Biochemist: The target is the epsilon chain of bacterial ATP synthase, and the binder is a 63-residue helical miniprotein.

Target sequence: MKKTLYLNVVDTHHEIFHGEITEVTVSGEMGGFTVFLGHAPLLSSLKPGEMHYSTISGEQESLFVSGGIVEVQPNLVTVLADTIIRTEELDAEAAKASMDHAKEKLKTAIVGSKAYEEMQREMEIMKALINLSKTTNRLRIRRY

Starting binder sequence: SAAEERIIAILARFIGRLKEEIKQMKKNPNRSEKERKIVREFEEQLEFFEEAYEEMVEEAKRQ

Modelled complex:
Amino acid sequence: MKKTLYLNVVDTHHEIFHGEITEVTVSGEMGGFTVFLGHAPLLSSLKPGEMHYSTISGEQESLFVSGGIVEVQPNLVTVLADTIIRTEELDAEAAKASMDHAKEKLKTAIVGSKAYEEMQREMEIMKALINLSKTTNRLRIRRY
Amino acid sequence: SAAEERIIAILARFIGRLKEEIKQMKKNPNRSEKERKIVREFEEQLEFFEEAYEEMVEEAKRQ
């Protein structure tokens, strides 16, 4: 294993993962994409959604990423995220409550203001989290 | 802590990378709508990470 792909996953407070992987998939701003060893250099923003990777030992991990940046190099991927939540820890009810709260605040926010844009982003994040939570629950129901 | 120092260093590196990428992209006055969207997303992320960076540095000073 002279050449392997390394992944660093951090948010603004924690180191979530560092290690050798076979591939990583992220939700890029222009669409989802998968990185294998030797991928051309790339810098991309991340939209709210699932990120998943496989370690060289065969473990598969899935995370919700609220936003951030991914930097791709041929042997190294670094994900710097706003917030990272393990998919088994997702709380769809809390996300729905947060989304409803943002909707109420939008009623009084000035369109184009910083507050308006923050509430719009919060709603996008919560919507993506809820959608991923539904997918995760269906997978848990499957046999095996 | 050592973990906080590594995160601060990664933040600083990404802030620098975003600033340079935005600068390079803005040199092209004929940017497409897709390219303009990418720059806006980079600028939004830059603002967020600059704020997070400042807060982490201030928190480290208080400890």

What does the site look like?

Structural biologist: It centres on the target's strands, around Val10, Leu43, Ile69 and Leu80, with loops, acidic residues and a helical region alongside. The binder's first and second helices lie against it. All structures and binding effects here are computed, not measured.

Biochemist: Each mutation goes into the parent sequence, meaning the best design so far. What does Arg13→Pro do?

Structural biologist: Arg13, in the binder's first helix, forms a salt bridge with target Glu71. Proline is predicted to weaken binding severely, and no reliable pose emerges. It removes the positive charge and probably distorts the helix too.

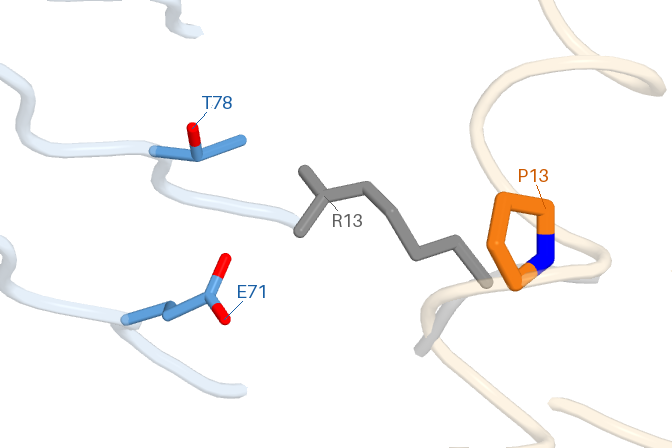
Arg13→Pro overlaid on the parent's pose near Glu71 and Thr78, with the old side chain gray, the new one orange and target residues blue. Throughout, dashed lines are the polar contacts of just the one model drawn; the text goes by what most predictions agree on, which may be fewer bonds.

Biochemist: And Gln45→Glu?

Structural biologist: Gln45, in the second helix, rests against target Gly68 and Ile69. This variant ranks lower. The binder adopts a different pose, with Glu45 touching target Met123 and pairing with Lys127. The shape hardly changes, so the original spot probably disfavors a negative charge.

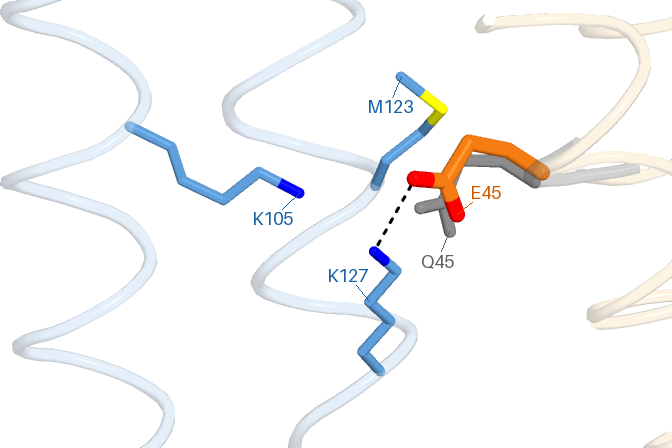
Gln45→Glu near target Lys105, Met123 and Lys127, with the parent overlaid on the new pose.

Biochemist: What happens with Ile10→Lys?

Structural biologist: Ile10, in the first helix, makes a hydrophobic contact with target Val10. The modelled interface deteriorates sharply, and the binder can no longer be placed with confidence. Burying a charge against that nonpolar surface is likely to be costly.

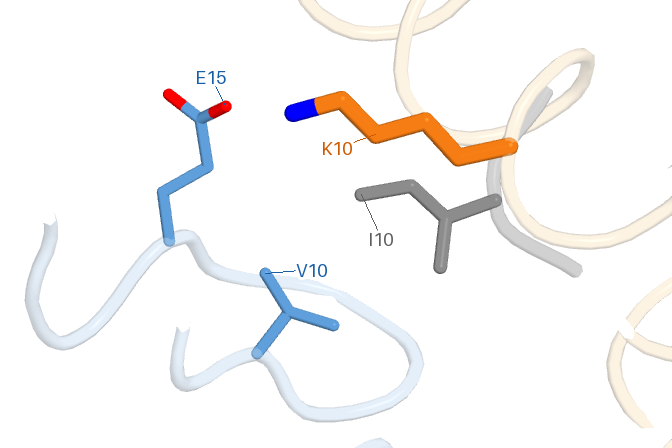
Ile10→Lys overlaid on the parent's pose, with target Val10 and Glu15.

Biochemist: How about Ile38→Val?

Structural biologist: Ile38, in the second helix, only grazes target Met30. Predicted binding is essentially unchanged, so the parent sequence stays. Val38 has no consistent target contact, while binder Arg6 settles against target Glu15. The missing carbon apparently contributes little.

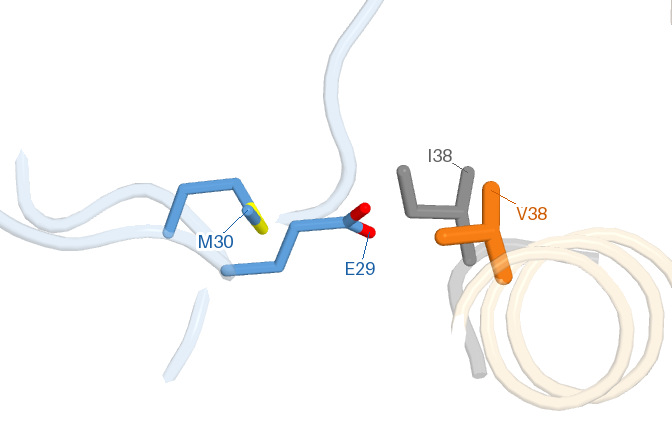
Ile38→Val beside target Glu29 and Met30.

Biochemist: What about Arg13→Asp?

Structural biologist: This again replaces the arginine paired with target Glu71. The variant ranks far lower and has no dependable pose. Aspartate would put one acid opposite another. Together with proline, it suggests that the positive charge matters, though neither is a gentle substitution.

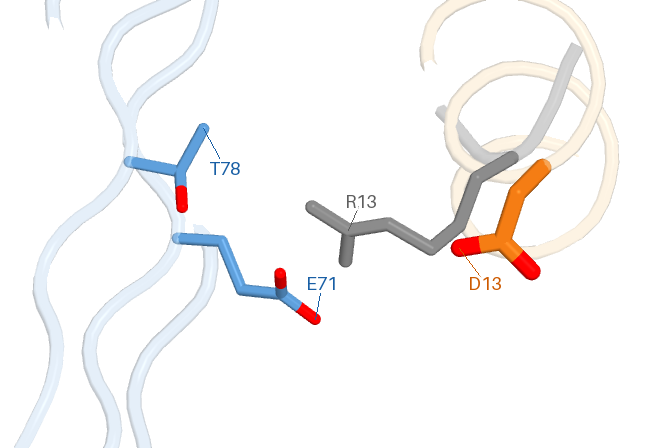
Arg13→Asp overlaid on the parent's pose, with target Glu71 and Thr78.

Biochemist: How does Leu11→Tyr fare?

Structural biologist: Leu11, in the first helix, lies against target Leu80. Tyrosine is predicted to impair binding. It keeps that contact, touches target Thr12 and hydrogen-bonds to its backbone, but binder Phe49 loses contact with Thr12. The larger ring may crowd its neighbors, at a cost the hydrogen bond cannot repay.

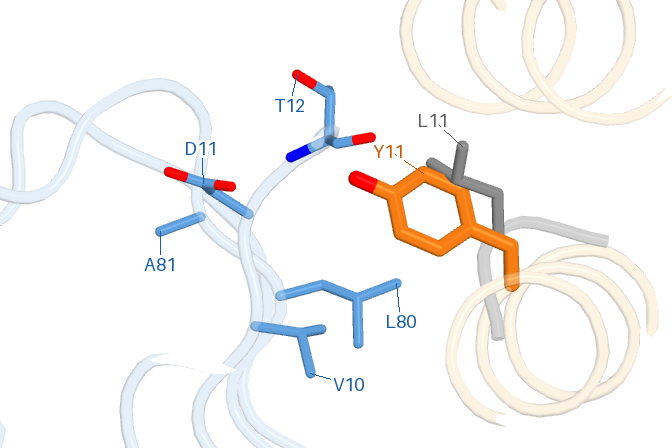
Leu11→Tyr among target Val10, Asp11, Thr12, Leu80 and Ala81.

Biochemist: And Phe49→Gln?

Structural biologist: Phe49, in the second helix, touches target Thr12, Ile69 and Leu80. The modelled interaction stays about level, and the mutation is not kept. Gln49 retains only Leu80, and binder Phe42 loses target Ser45. However, binder Arg13 gains a hydrogen bond to Thr78, Phe14 reaches Leu43 and Arg6 leans on Glu15. Those adjustments may compensate for the missing ring.

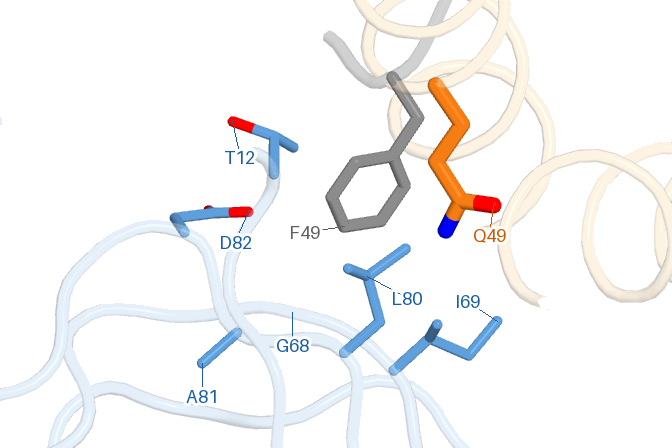
Phe49→Gln with target Thr12, Ile69, Leu80 and nearby residues.

Biochemist: What does Ile10→Asn do?

Structural biologist: It replaces the isoleucine facing target Val10. Predicted binding weakens greatly, leaving no trustworthy pose. Asparagine is neutral, so charge alone is unlikely to explain the lysine result. The position seems to need a hydrophobic side chain.

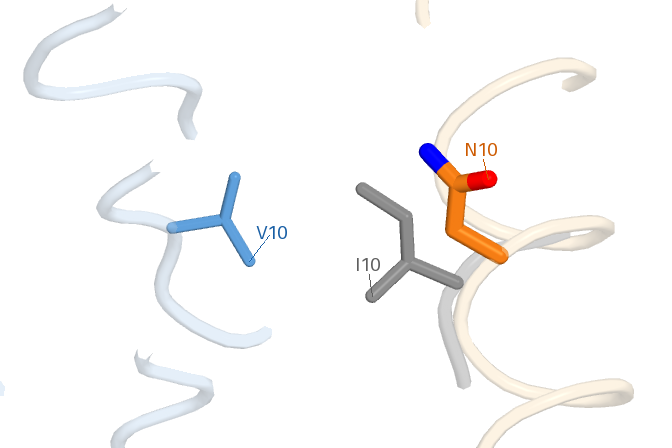
Ile10→Asn overlaid on the parent's pose, opposite target Val10.

Biochemist: What comes of Glu51→Arg?

Structural biologist: Glu51, in the second helix, makes no persistent contact with the target in this parent. The variant ranks about the same and is set aside. Arg51 finds no steady partner either, which probably explains why reversing the charge matters so little.

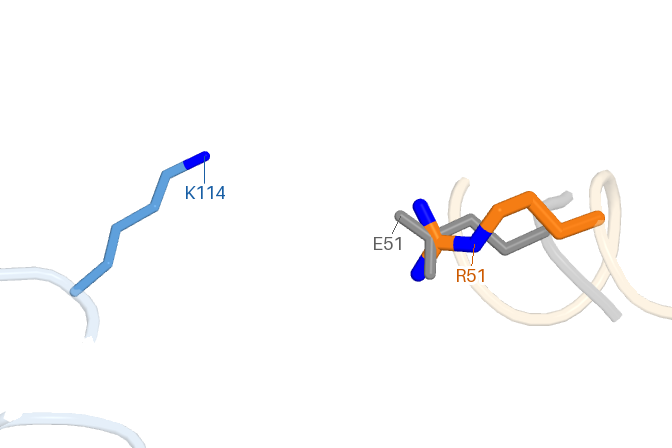
Glu51→Arg with target Lys114.

Biochemist: And Arg6→Glu?

Structural biologist: Arg6, early in the first helix, forms a salt bridge with target Glu15. Predicted binding holds roughly steady, and the parent sequence stands. Glu6 now sits near an acid, so the contacts alone would suggest a penalty. Perhaps water screens the charges here.

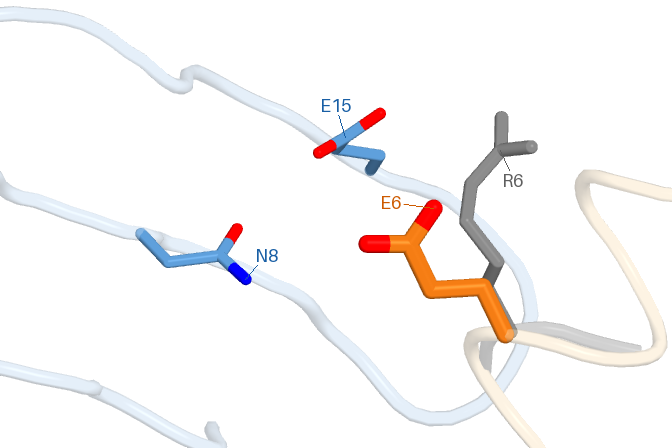
Arg6→Glu near target Asn8 and Glu15.

Biochemist: What about Phe42→Ile?

Structural biologist: Phe42, in the second helix, covers target Leu43, Ser44, Ser45 and Ile69. With isoleucine, the modelled interaction gets much weaker and the pose becomes uncertain. Hydrophobicity alone seems insufficient, perhaps because a shorter, branched side chain cannot cover the patch as a flat ring does.

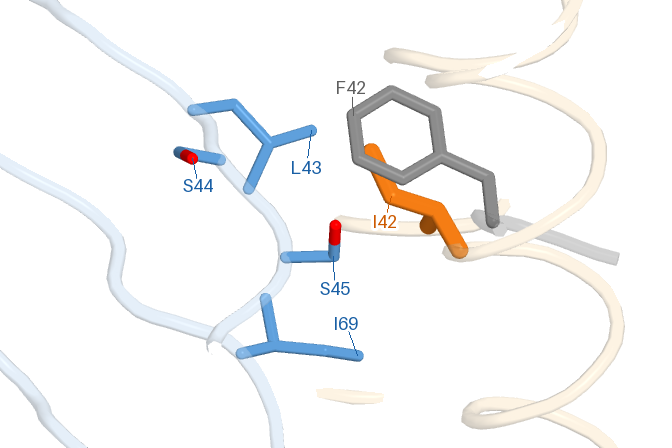
Phe42→Ile with target Leu43, Ser44, Ser45 and Ile69.

Biochemist: How does Phe48→Leu turn out?

Structural biologist: Phe48, in the second helix, sits against target Thr12 and Asp82. Leucine is predicted to strengthen binding, and this variant becomes the parent sequence. Leu48 only brushes target Asp82 and Arg121, but binder Gln45 gains a hydrogen bond to Asp82. Removing the ring may give that polar pair room to meet. An acid so close could also explain the Gln45→Glu result.

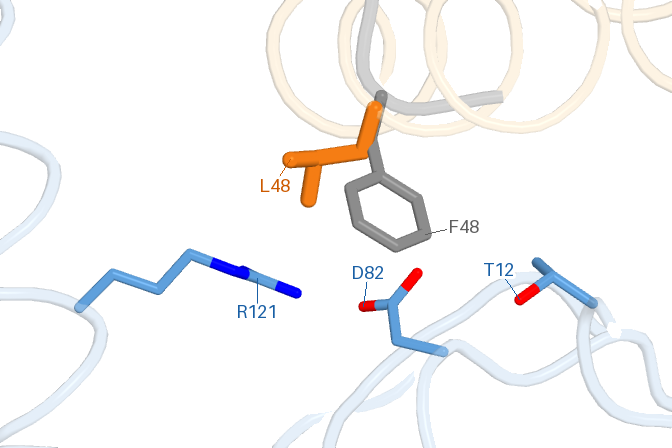
Phe48→Leu with target Thr12, Asp82 and Arg121.

Biochemist: With Leu48 in place, what does Glu41→Lys do?

Structural biologist: Glu41, in the second helix, lies against target Glu29, bringing like charges together. The modelled interface improves, so Lys41 joins Leu48 in the parent sequence. The lysine still touches Glu29 without forming a definite salt bridge. Relief of the repulsion is the likeliest benefit.

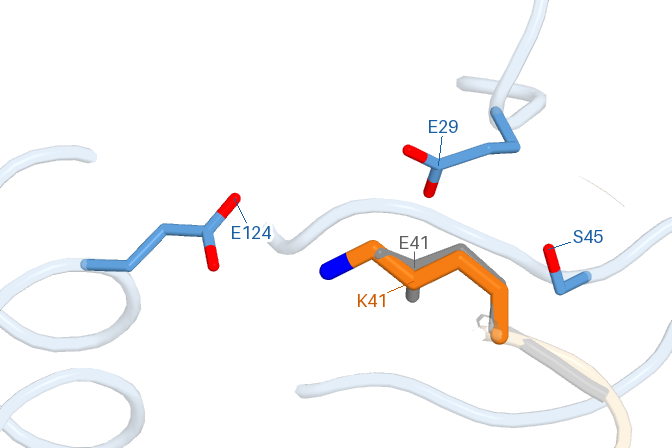
Glu41→Lys with target Glu29, Ser45 and Glu124.

Biochemist: And Phe42→Val on that background?

Structural biologist: This removes the ring covering target Leu43 through Ser45 and Ile69. It is predicted to impair binding heavily. Val42 just skims Ser45, and in the other helix Ile7 loses target Thr12 and Glu15, while Ile10 loses its contact with Leu80. Underfilling this patch seems to unsettle the whole binder.

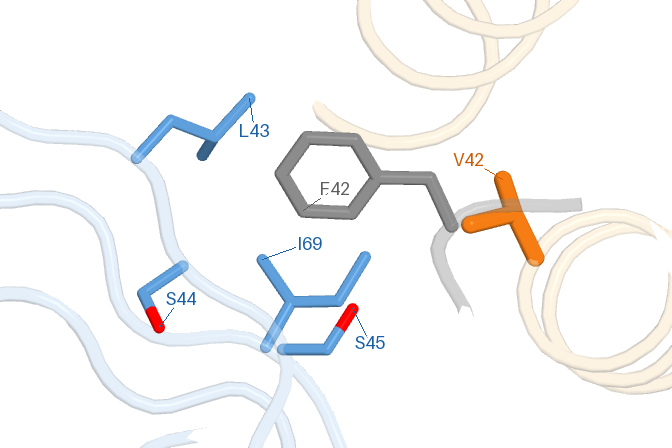
Phe42→Val with target Leu43, Ser44, Ser45 and Ile69.

Biochemist: What happens with Ile7→Val?

Structural biologist: Ile7, in the first helix, lies along target Thr12, His13, His14 and Glu15. The ranking barely moves, so isoleucine stays. Val7 keeps only the histidines, and binder Ile10 and Leu48 lose Leu80 and Arg121, respectively. Meanwhile, binder Phe49 gains Thr12 and Met56 gains His13, which may offset those losses.

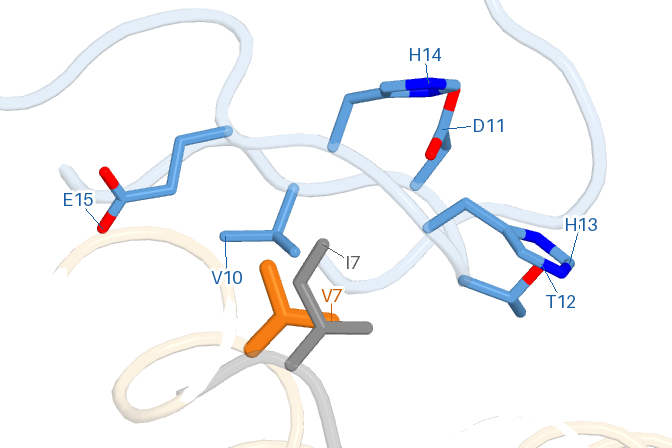
Ile7→Val beside the target stretch from Val10 to Glu15.

Biochemist: How about Phe42→Trp?

Structural biologist: The ring over target Leu43, Ser44, Ser45 and Ile69 becomes a larger one. This variant ranks far lower. Trp42 hydrogen-bonds to Ser45 but gives up the original packing. Binder Lys41 takes over from Lys37 in pairing with target Glu29, Glu44 comes close to the like-charged target Glu117, and contacts along the first helix shift. With smaller and larger residues both faring badly, the patch appears to demand phenylalanine's particular shape.

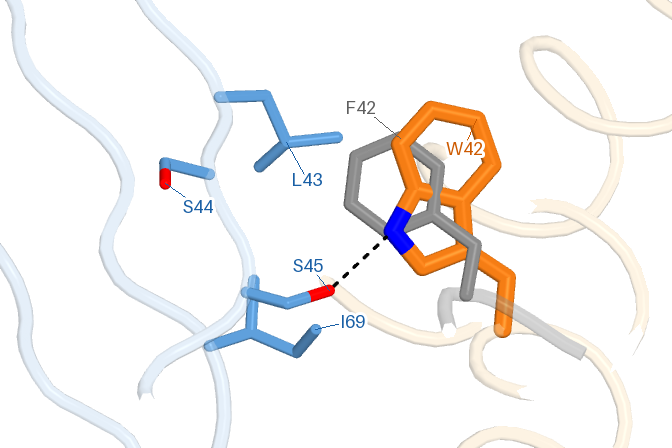
Phe42→Trp with target Leu43, Ser44, Ser45 and Ile69.

Biochemist: And Ile7→Leu?

Structural biologist: This swaps the isoleucine along target Thr12 through Glu15 for its isomer. The modelled interaction gets weaker. Leu7 trades Thr12 for target Val10, while binder Ile10 loses Leu80 and Leu48 loses Arg121. Valine incurs those same losses elsewhere, but here no other binder residue gains a contact. Branching next to the backbone, shared by isoleucine and valine, may fit better.

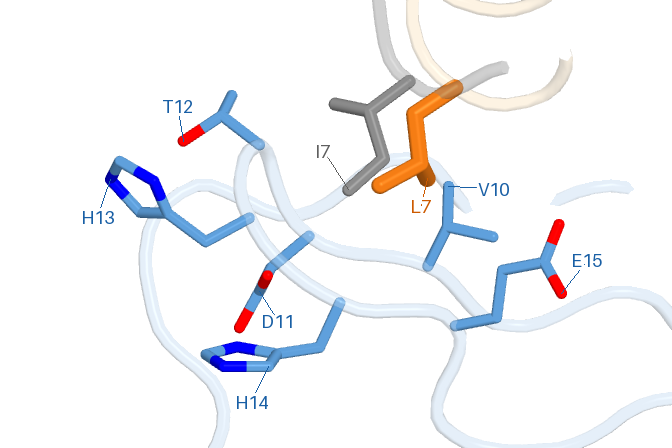
Ile7→Leu beside the target stretch from Val10 to Glu15.

Biochemist: What does Ile7→Phe do?

Structural biologist: It puts a ring where isoleucine meets target Thr12 through Glu15. The modelled interface deteriorates markedly. Phe7 spreads from target Val10 to His14, and binder Leu48 and Phe49 gain Asp82 and Thr12, respectively. But Arg6 loses its packing against Glu15, Ile10 loses Leu80, and Gln45 loses a hydrogen bond to the Gly68 backbone. The added bulk probably pushes the binder out of its preferred fit.

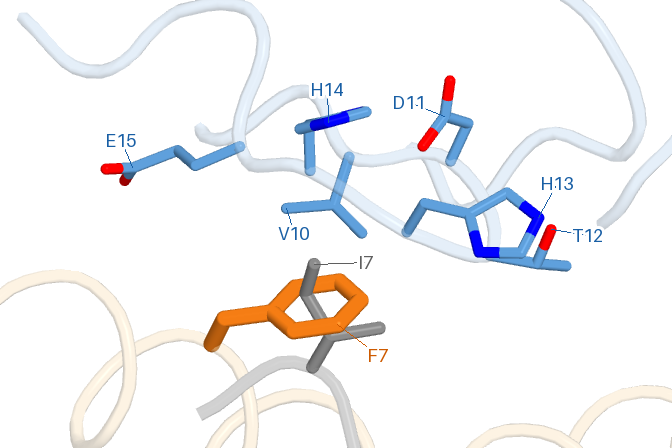
Ile7→Phe beside the target stretch from Val10 to Glu15.

Biochemist: Which design comes out best overall?

Structural biologist: The one carrying Glu41→Lys + Phe48→Leu. It ranks far higher than the starting design, and its interface is predicted with confidence.

Final binder sequence: SAAEERIIAILARFIGRLKEEIKQMKKNPNRSEKERKIVRKFEEQLELFEEAYEEMVEEAKRQ

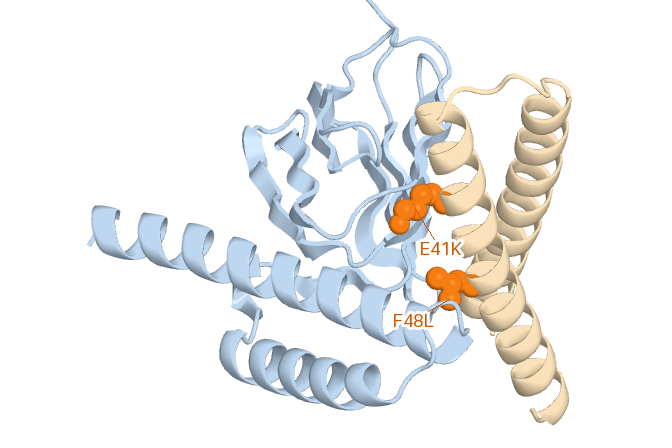
The final complex, with the target pale blue, the binder pale orange and the side chains that differ from the start shown as orange spheres.

Biochemist: So what does this target want from a binder?

Structural biologist: The predictions favor a closely fitted hydrophobic center. That means Phe42 over target Leu43 through Ser45 and Ile69, nonpolar Ile10 against Val10 and Leu80, and Leu11 rather than tyrosine against Leu80. Position 7 prefers compact isoleucine or valine along the Thr12 loop. Binder Phe14 and Leu18 also cover Ile69, though their contributions are untested.

Around that center, the models favor positive charges facing the target's acids, with Arg13 at Glu71 and Lys41 at Glu29. They also favor neutral Gln45, hydrogen-bonded to Asp82 and the Gly68 backbone, with leucine rather than phenylalanine nearby at 48. Positions 6, 38, 49 and 51 each tolerate the substitution tried, although Glu51 pairs with target Lys114 in the final model.

The predictions argue against acids at binder positions 13, 41 and 45, proline at 13, polar residues at 10, larger rings at 7 and 11, and shrinking or enlarging Phe42. A new hydrogen bond or salt bridge does not appear to make up for disturbing the central packing.